# Nanobody mutations at the surface of an Hpt domain

The target is an Hpt domain-containing protein from Acidobacteriota.

Target sequence: MGTPQQAMAEALDRLWKQHHPQIVERVSQIESATRALQANELSKDQQGQANAAAHKLAGVLGTFGLTKGTVLAREAELLYAGDAEPDPGSVPRLHEIASELKVLVSSRK

Starting nanobody, numbered sequentially along the chain: DVQLQESGGGLVQAGGSLRLSCAASGSISDFLAVGWWRQAPGKEREFVARIINVRHTNLADSVKGRFTISIDSAENTLALQMNRLKPEDTAVYYCFAYTLTKYWGQGTQVTVSS

This is the structural model for those sequences.
Amino acid sequence: MGTPQQAMAEALDRLWKQHHPQIVERVSQIESATRALQANELSKDQQGQANAAAHKLAGVLGTFGLTKGTVLAREAELLYAGDAEPDPGSVPRLHEIASELKVLVSSRK
Amino acid sequence: DVQLQESGGGLVQAGGSLRLSCAASGSISDFLAVGWWRQAPGKEREFVARIINVRHTNLADSVKGRFTISIDSAENTLALQMNRLKPEDTAVYYCFAYTLTKYWGQGTQVTVSS
């Protein structure tokens, strides 16, 4: 049971635990920006931070093989892209994205 | 492998209209986003319009109220209706599709004369 495949899986689990607080924080940044958008209080700075958080989240979830999470994060990245003001009509979808990401991140254990 | 083919560009007088079309080799409704970007001579490529997840539309401020983006699922085409055209709209217009990677068309020239 000490195979190369098992050693690789254990290394990935250690990296996951190491990155997990940052991953949770990035999901929280998307959620906070969505609450601000819903309240018509989203600044350009917070939009950019949510966009960057979504971008980084897509990359890291791809590293861990969470393809559904990568697609969700890329959708949030597009919805917060700085080339347009976010549409308040996107708020329900952005809340769905954040909720699904939370489930995926917590269930990866 | 996604291929995108634009059509509908041309020469039009200011105040006129054009409709751009983009045909895709894959189903347009399966893309995370589809849209249009443009590039004027000597300028960087700039965002024009996109549809995200077949339901959320963004338009650049410079084209709001004049341009409309739509998907025709039956024809599997993306359209950009451009009304009240200005000389500043002169550019090569590129169809754009996004899944996990970005795909670009070859571009179609739009020239707006005064």

All structures and binding effects described here are predicted by computer rather than measured in a laboratory.

## CDR2 and CDR3 against the target's helices

Problem: Binder N53, in CDR2, rests against target E75 and hydrogen-bonds to it. What does N to S at position 53 do?

Solution: The mutation is predicted to be neutral, so the starting sequence remains the working design. Serine keeps the hydrogen bond but loses the packing, and binder R55 no longer sits near the like-charged target R93. A small hydrogen-bond donor seems sufficient here.

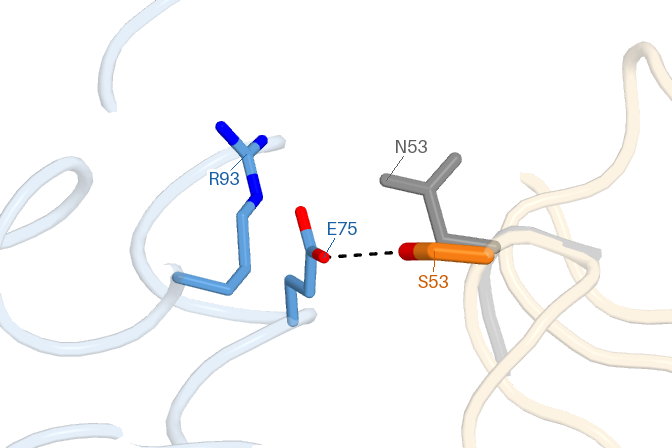
N to S at position 53 near target E75 and R93, with the old side chain gray, the new one orange and target residues blue. Each close-up shows one of several predicted models, with close polar atoms joined by dashes; only those that persist from model to model count as bonds in the text.

Problem: In CDR3, binder Y98 hydrogen-bonds to target R74 and lies against R74 and L78, while binder L100 grazes target T70, V71 and R74. What follows from Y to F at position 98 with L to A at position 100?

Solution: The pair is predicted to be deleterious and is dropped. The mutant has no reliable modelled placement on the target. It lacks both a hydroxyl and most of a hydrophobic side chain, and the two effects cannot be separated.

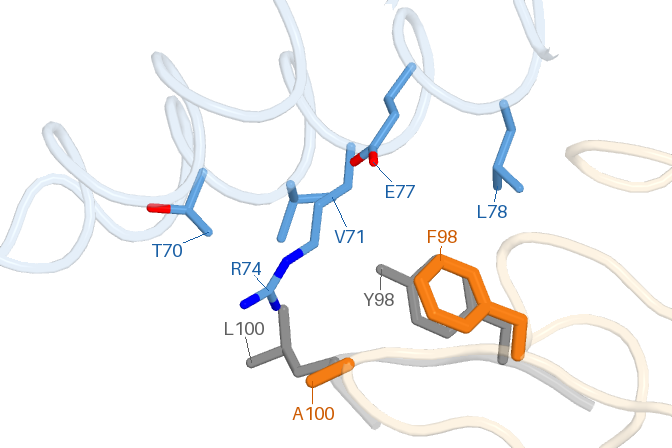
Y to F at position 98 and L to A at position 100, with target T70, V71, R74 and L78.

Problem: In CDR2, binder H56 touches target L79 and S90, hydrogen-bonding to S90, and binder N58 touches target A84. How does H to Y at position 56 with N to M at position 58 fare?

Solution: This mutant is predicted to be beneficial and becomes the working design. Y56 gives up the hydrogen bond but lies against target L79, S90 and R93, while M58 reaches L79 as well as A84. Binder R55 is no longer close to target R93. Fuller nonpolar cover of L79 may explain the gain, though neither mutation can be credited alone.

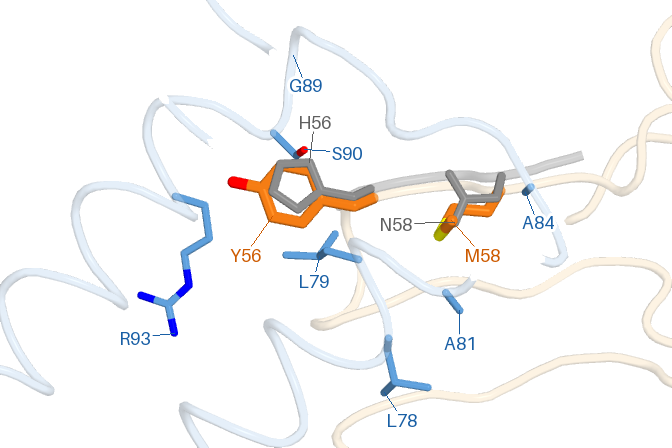
H to Y at position 56 and N to M at position 58, with target L79, A84, S90 and R93.

Problem: Binder M58 now bridges target L79 and A84. What is the effect of M to F at position 58?

Solution: The prediction is strongly deleterious, and methionine stays. No dependable complex emerges. Both residues are hydrophobic, but a rigid ring probably cannot follow a surface that a flexible chain can.

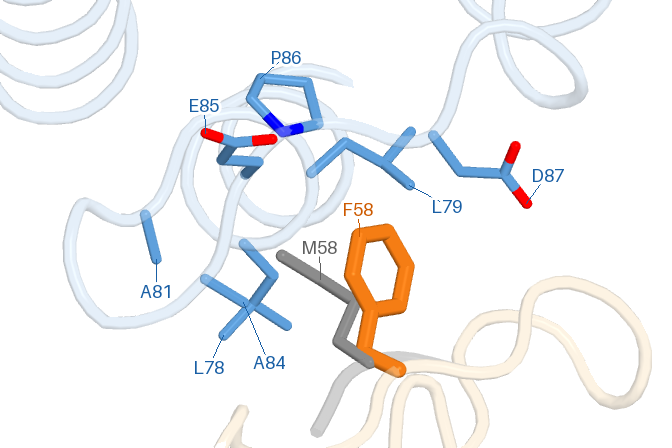
M to F at position 58, with target L79, A81 and A84.

Problem: Binder I52, in CDR2, sits against target L78 and L79. What happens with I to Y at position 52?

Solution: Tyrosine is predicted to be highly deleterious and is not kept. The binding geometry becomes uncertain, perhaps because the space beside these leucines is too tight for a large ring.

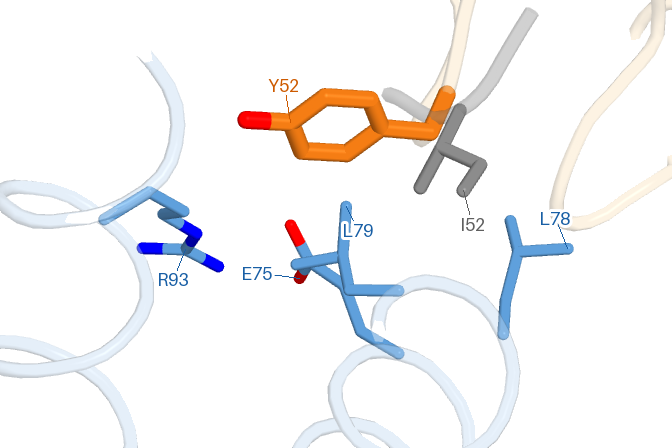
I to Y at position 52, with target E75, L78 and L79.

## The R74 and L78 patch and its surroundings

Problem: Binder Y98 still contacts target R74 and L78, with a hydrogen bond to R74. What does Y to Q at position 98 do?

Solution: The mutation is predicted to be beneficial, and the working design adopts it. Q98 touches only target L78, and binder M58 loses its contact with target L79. These losses do not explain the gain, but they suggest that both the ring and its hydrogen bond to R74 are dispensable.

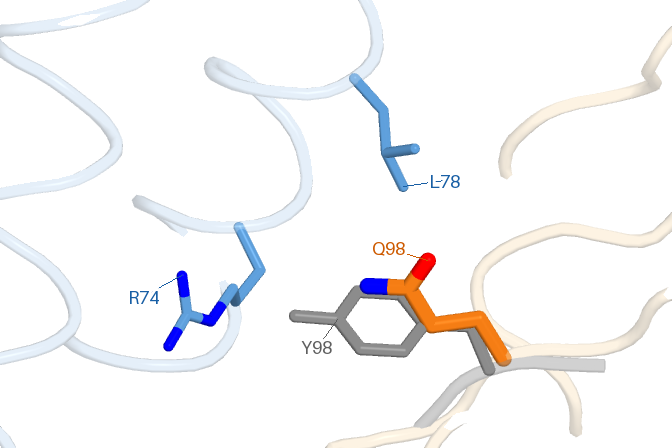
Y to Q at position 98, with target R74 and L78.

Problem: Binder L32, in CDR1, nestles against target R74, E75 and L78. How does L to F at position 32 fare?

Solution: A strongly deleterious effect is predicted, so leucine remains. The mutant cannot be placed with confidence. Phenylalanine preserves the nonpolar character, which points to size or shape as the difficulty.

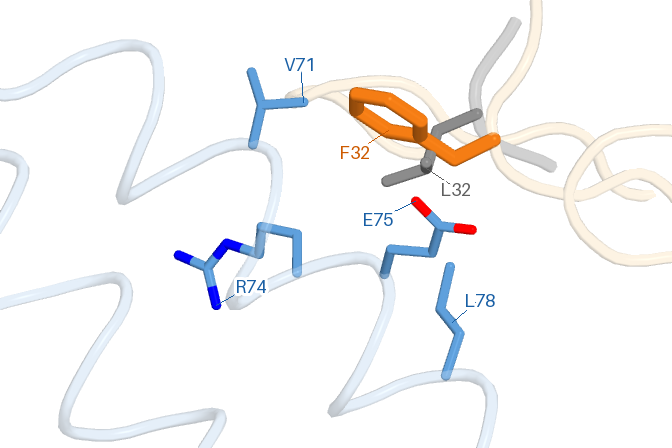
L to F at position 32, with target R74, E75 and L78.

Problem: Binder T57, in CDR2, only brushes target D87. What comes of T to K at position 57?

Solution: This mutant is predicted to be neutral, leaving the working design unchanged. Lysine is just as marginal a contact and forms no salt bridge with D87. An opposite charge apparently offers little unless it comes close enough to pair.

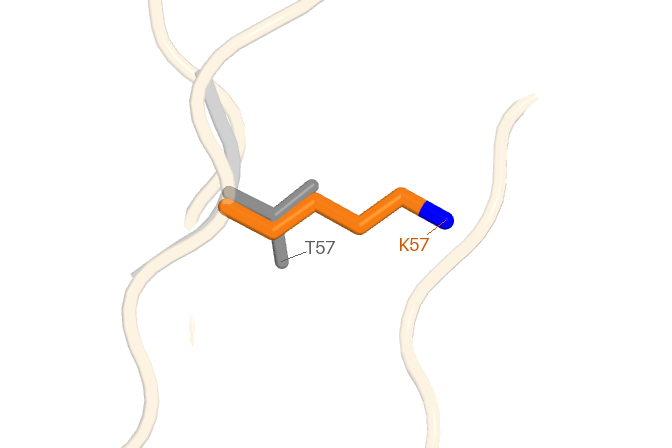
T to K at position 57, with no target residue close enough to be drawn.

Problem: Binder Y56 lies against target L79, S90 and R93, and binder L100 now contacts target V71. What follows from Y to E at position 56 with L to V at position 100?

Solution: Together they are predicted to be severely deleterious, and both are discarded. No trustworthy arrangement of the complex results. Glutamate could in principle pair with target R93, but it replaces a broad ring with a charge beside L79, while valine shortens the reach toward V71. Either could be responsible.

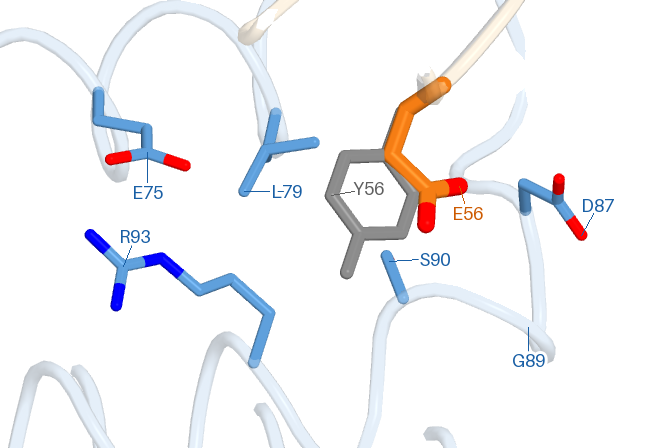
Y to E at position 56, laid onto the earlier design's pose, with target L79, S90 and R93.

Problem: Binder L32 touches target R74, E75 and L78, and binder R50, in CDR2, forms a salt bridge with target D83. What is the effect of L to P at position 32 with R to K at position 50?

Solution: The combination is predicted to be strongly deleterious and is set aside. Its position on the target is unresolved. Proline may distort CDR1 and lysine may alter the salt bridge, but this mutant alone cannot apportion the loss.

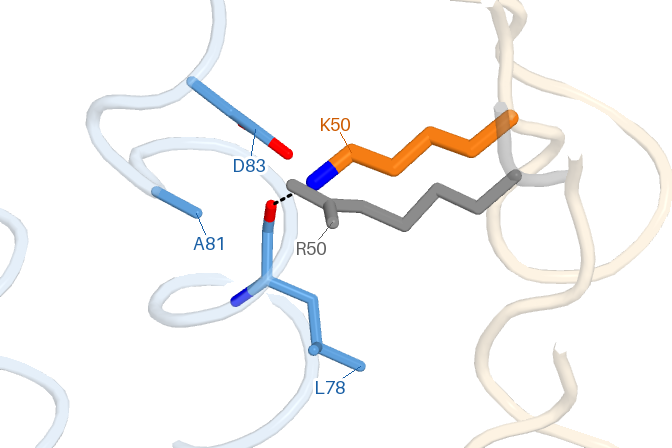
R to K at position 50, with target L78, A81 and D83.

Problem: The target residues around binder L32 are the positive R74, the negative E75 and the nonpolar L78. What does L to R at position 32 do?

Solution: Arginine is predicted to be highly deleterious, and L32 is retained. The model settles on no clear complex. Any attraction to E75 is plausibly outweighed by a poor fit and the nearby charge of R74.

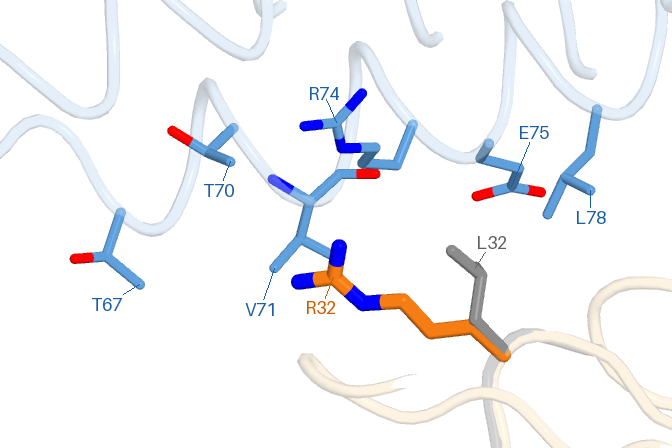
L to R at position 32, laid onto the earlier design's pose, with target R74, E75 and L78.

## From target S90 to target V71

Problem: The ring of binder Y56 spans target L79, S90 and R93. How does Y to S at position 56 fare?

Solution: The predicted effect is deleterious, so tyrosine stays. Serine hydrogen-bonds to target S90 but gives up the ring's packing, and binder R55 again approaches the like-charged target R93. Covering this patch seems to matter more than bonding to S90.

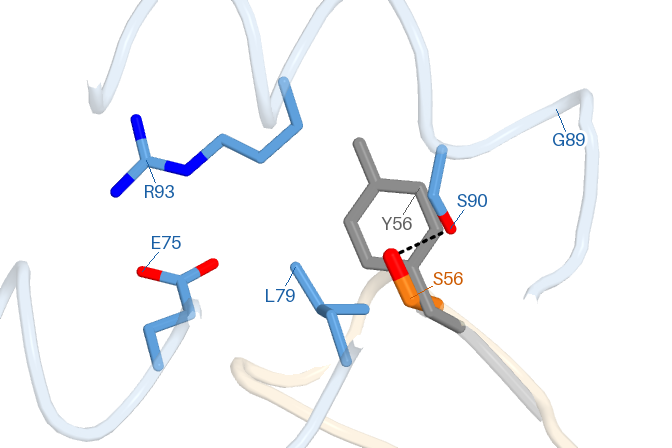
Y to S at position 56, with target L79, S90 and R93.

Problem: Binder L32 meets target R74, E75 and L78 with a branched aliphatic side chain. What happens with L to W at position 32?

Solution: This mutant is predicted to be severely deleterious and is not carried forward. It has no convincing docked structure. As with phenylalanine and arginine, the replacement probably exceeds the room available.

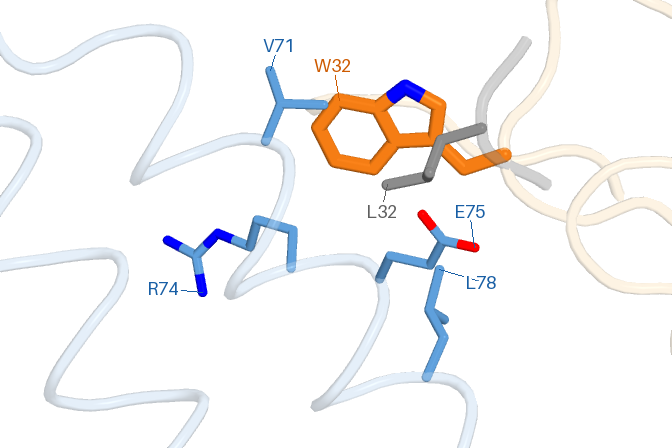
L to W at position 32, with target V71, R74, E75 and L78.

Problem: Binder N53 touches and hydrogen-bonds to target E75, and binder L100 rests on target V71. What follows from N to P at position 53 with L to T at position 100?

Solution: A large deleterious effect is predicted, and neither mutation is kept. The model cannot locate the binder reliably. Proline cannot donate the hydrogen bond that asparagine and serine both make, and threonine is shorter and more polar than leucine. Their separate contributions are unknown.

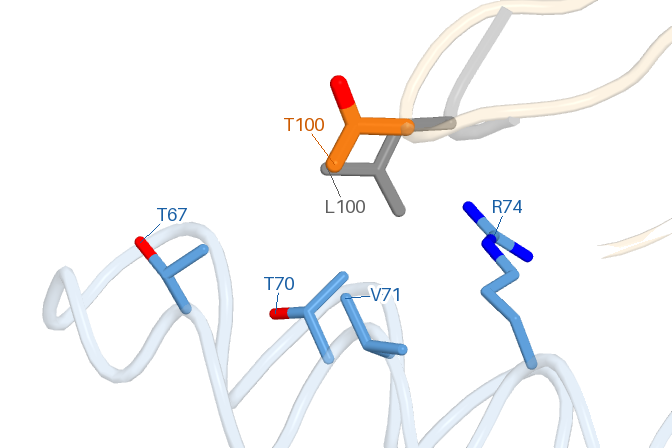
L to T at position 100, with target T70, V71 and R74.

## Around target A84, L78 and L79

Problem: Binder L59, in CDR2, makes only glancing contact with target A84. What is the effect of L to G at position 59?

Solution: The change is predicted to be neutral, and the working design keeps leucine. Glycine still skims A84, so this side chain appears to contribute little to the interface.

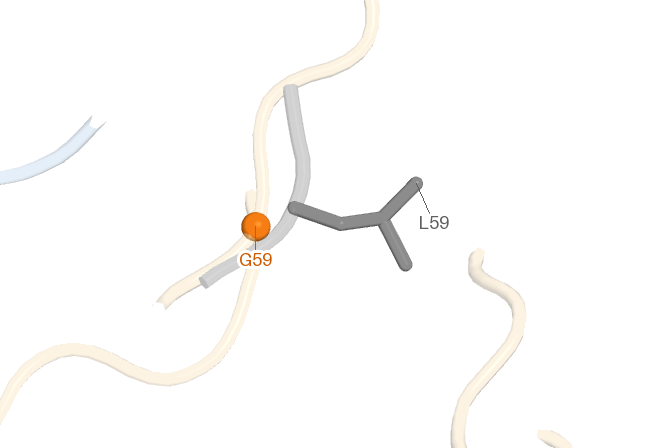
L to G at position 59, with no target residue close enough to be drawn.

Problem: Binder R50 pairs with target D83 in a salt bridge. What does R to K at position 50 do on its own?

Solution: Lysine is predicted to be deleterious, so arginine remains. K50 keeps the salt bridge and hydrogen-bonds to the backbone of target L78, so the contacts do not explain the loss. Arginine's broad, flat end may simply fit better. The loss is smaller than when binder P32 is also present, suggesting that proline adds harm of its own.

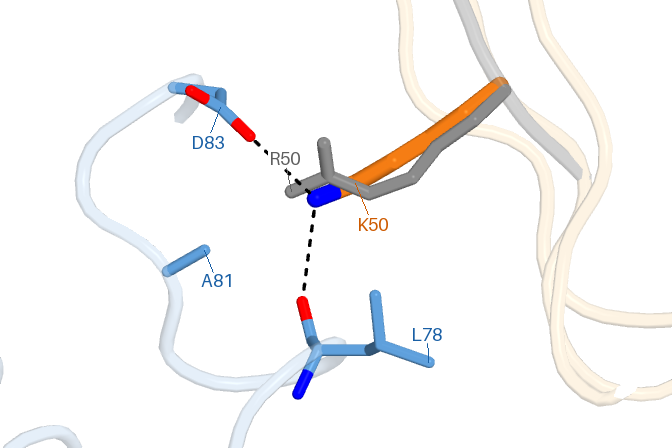
R to K at position 50, with target L78, A81 and D83.

Problem: Binder I52 leans on target L78 and L79. How does I to V at position 52 fare?

Solution: Valine is predicted to be beneficial and joins the working design. It touches both leucines, while binder M58 regains target L79 and binder framework residue F47 reaches target A84. Binder D61 also comes near the like-charged target E85, a possible cost. The smaller side chain may let the surfaces settle closer, consistent with tyrosine's poor result here.

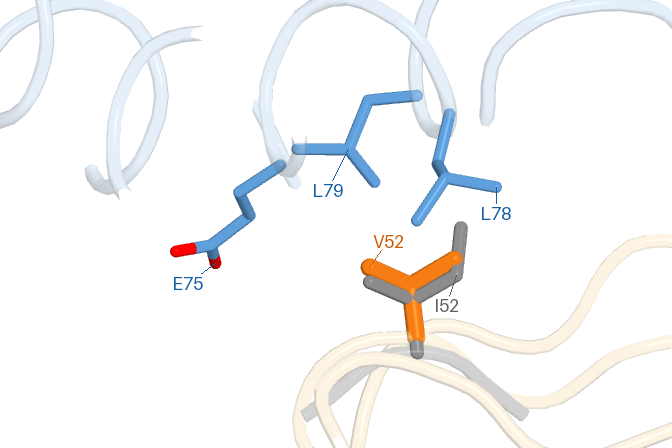
I to V at position 52, with target E75, L78 and L79.

Problem: In CDR1, binder L32 contacts target R74, E75 and L78, and binder A33 also touches L78. What comes of L to Y at position 32 with A to Q at position 33?

Solution: The pair is predicted to be strongly deleterious and is dropped. No well-defined complex is obtained. Both mutations add bulk beside L78, so crowding is likely. That fits the other rings tried at position 32, but leaves the role of Q33 open.

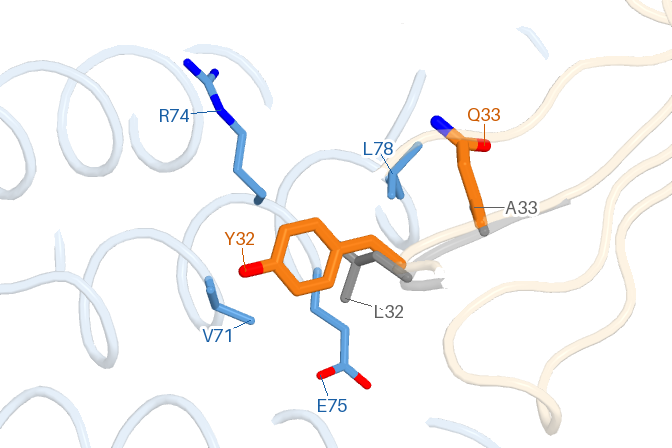
L to Y at position 32 and A to Q at position 33, laid onto the earlier design's pose, with target R74, E75 and L78.

Problem: Binder Y56 now covers target L79, G89, S90 and R93. What happens with Y to K at position 56?

Solution: The mutation is predicted to be highly deleterious, and tyrosine is retained. The binder's placement becomes doubtful. Lysine removes the ring and would bring a positive charge near target R93, which may be why it fares worse than serine.

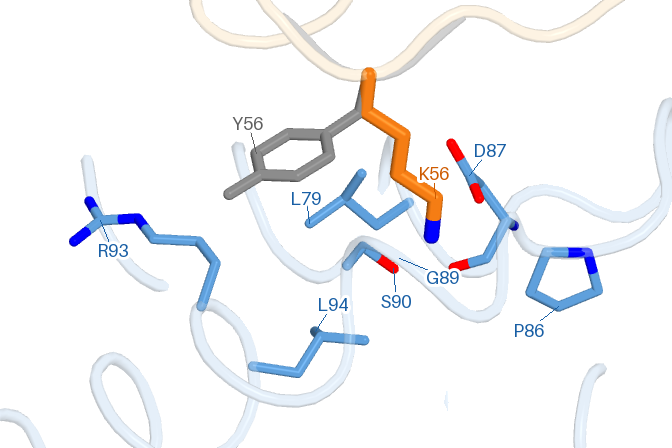
Y to K at position 56, laid onto the earlier design's pose, with target L79, G89, S90 and R93.

## What this target wants from a binder

The best design carries I to V at position 52, H to Y at position 56, N to M at position 58 and Y to Q at position 98. Its interface is modelled with confidence, and it is predicted to be a large improvement on the start.

Final sequence: DVQLQESGGGLVQAGGSLRLSCAASGSISDFLAVGWWRQAPGKEREFVARIVNVRYTMLADSVKGRFTISIDSAENTLALQMNRLKPEDTAVYYCFAQTLTKYWGQGTQVTVSS

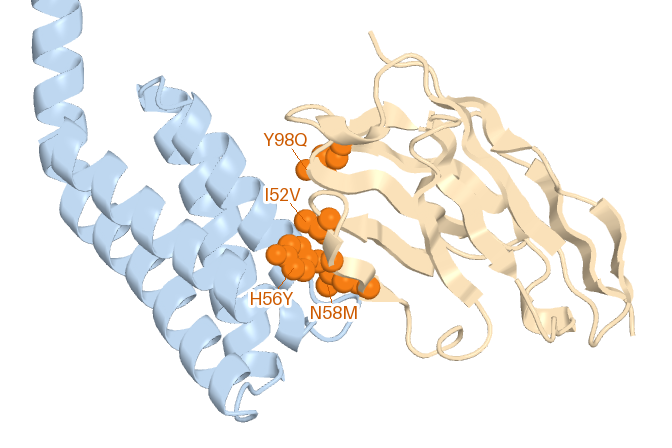
The whole final complex, with the target pale blue, the binder pale orange and the side chains that differ from the start as orange spheres.

The predictions favor close, largely nonpolar cover of target L78 and L79, on a helix at the center of the site. On the binder, that means leucine at position 32, a small branched residue such as valine at 52 and a flexible hydrophobic chain such as methionine at 58. Position 56 does best with a tyrosine ring stretching from target L79 to R93. At 98, glutamine is preferred to tyrosine despite the lost hydrogen bond.

Around this center, the predictions favor arginine at binder position 50 to pair with target D83, and accept asparagine or serine at 53 to hydrogen-bond to target E75. Binder A33 and L100 are sensible to keep, although neither is ever changed alone. Binder positions 57 and 59 are peripheral and tolerate the mutations tried.

The changes to avoid, by these predictions, are aromatic rings at binder positions 32, 52 and 58, arginine at 32, and small or charged replacements for Y56. Both proline-containing mutants also fare poorly. Overall, a fitting shape appears to count for more here than added bulk or another polar contact.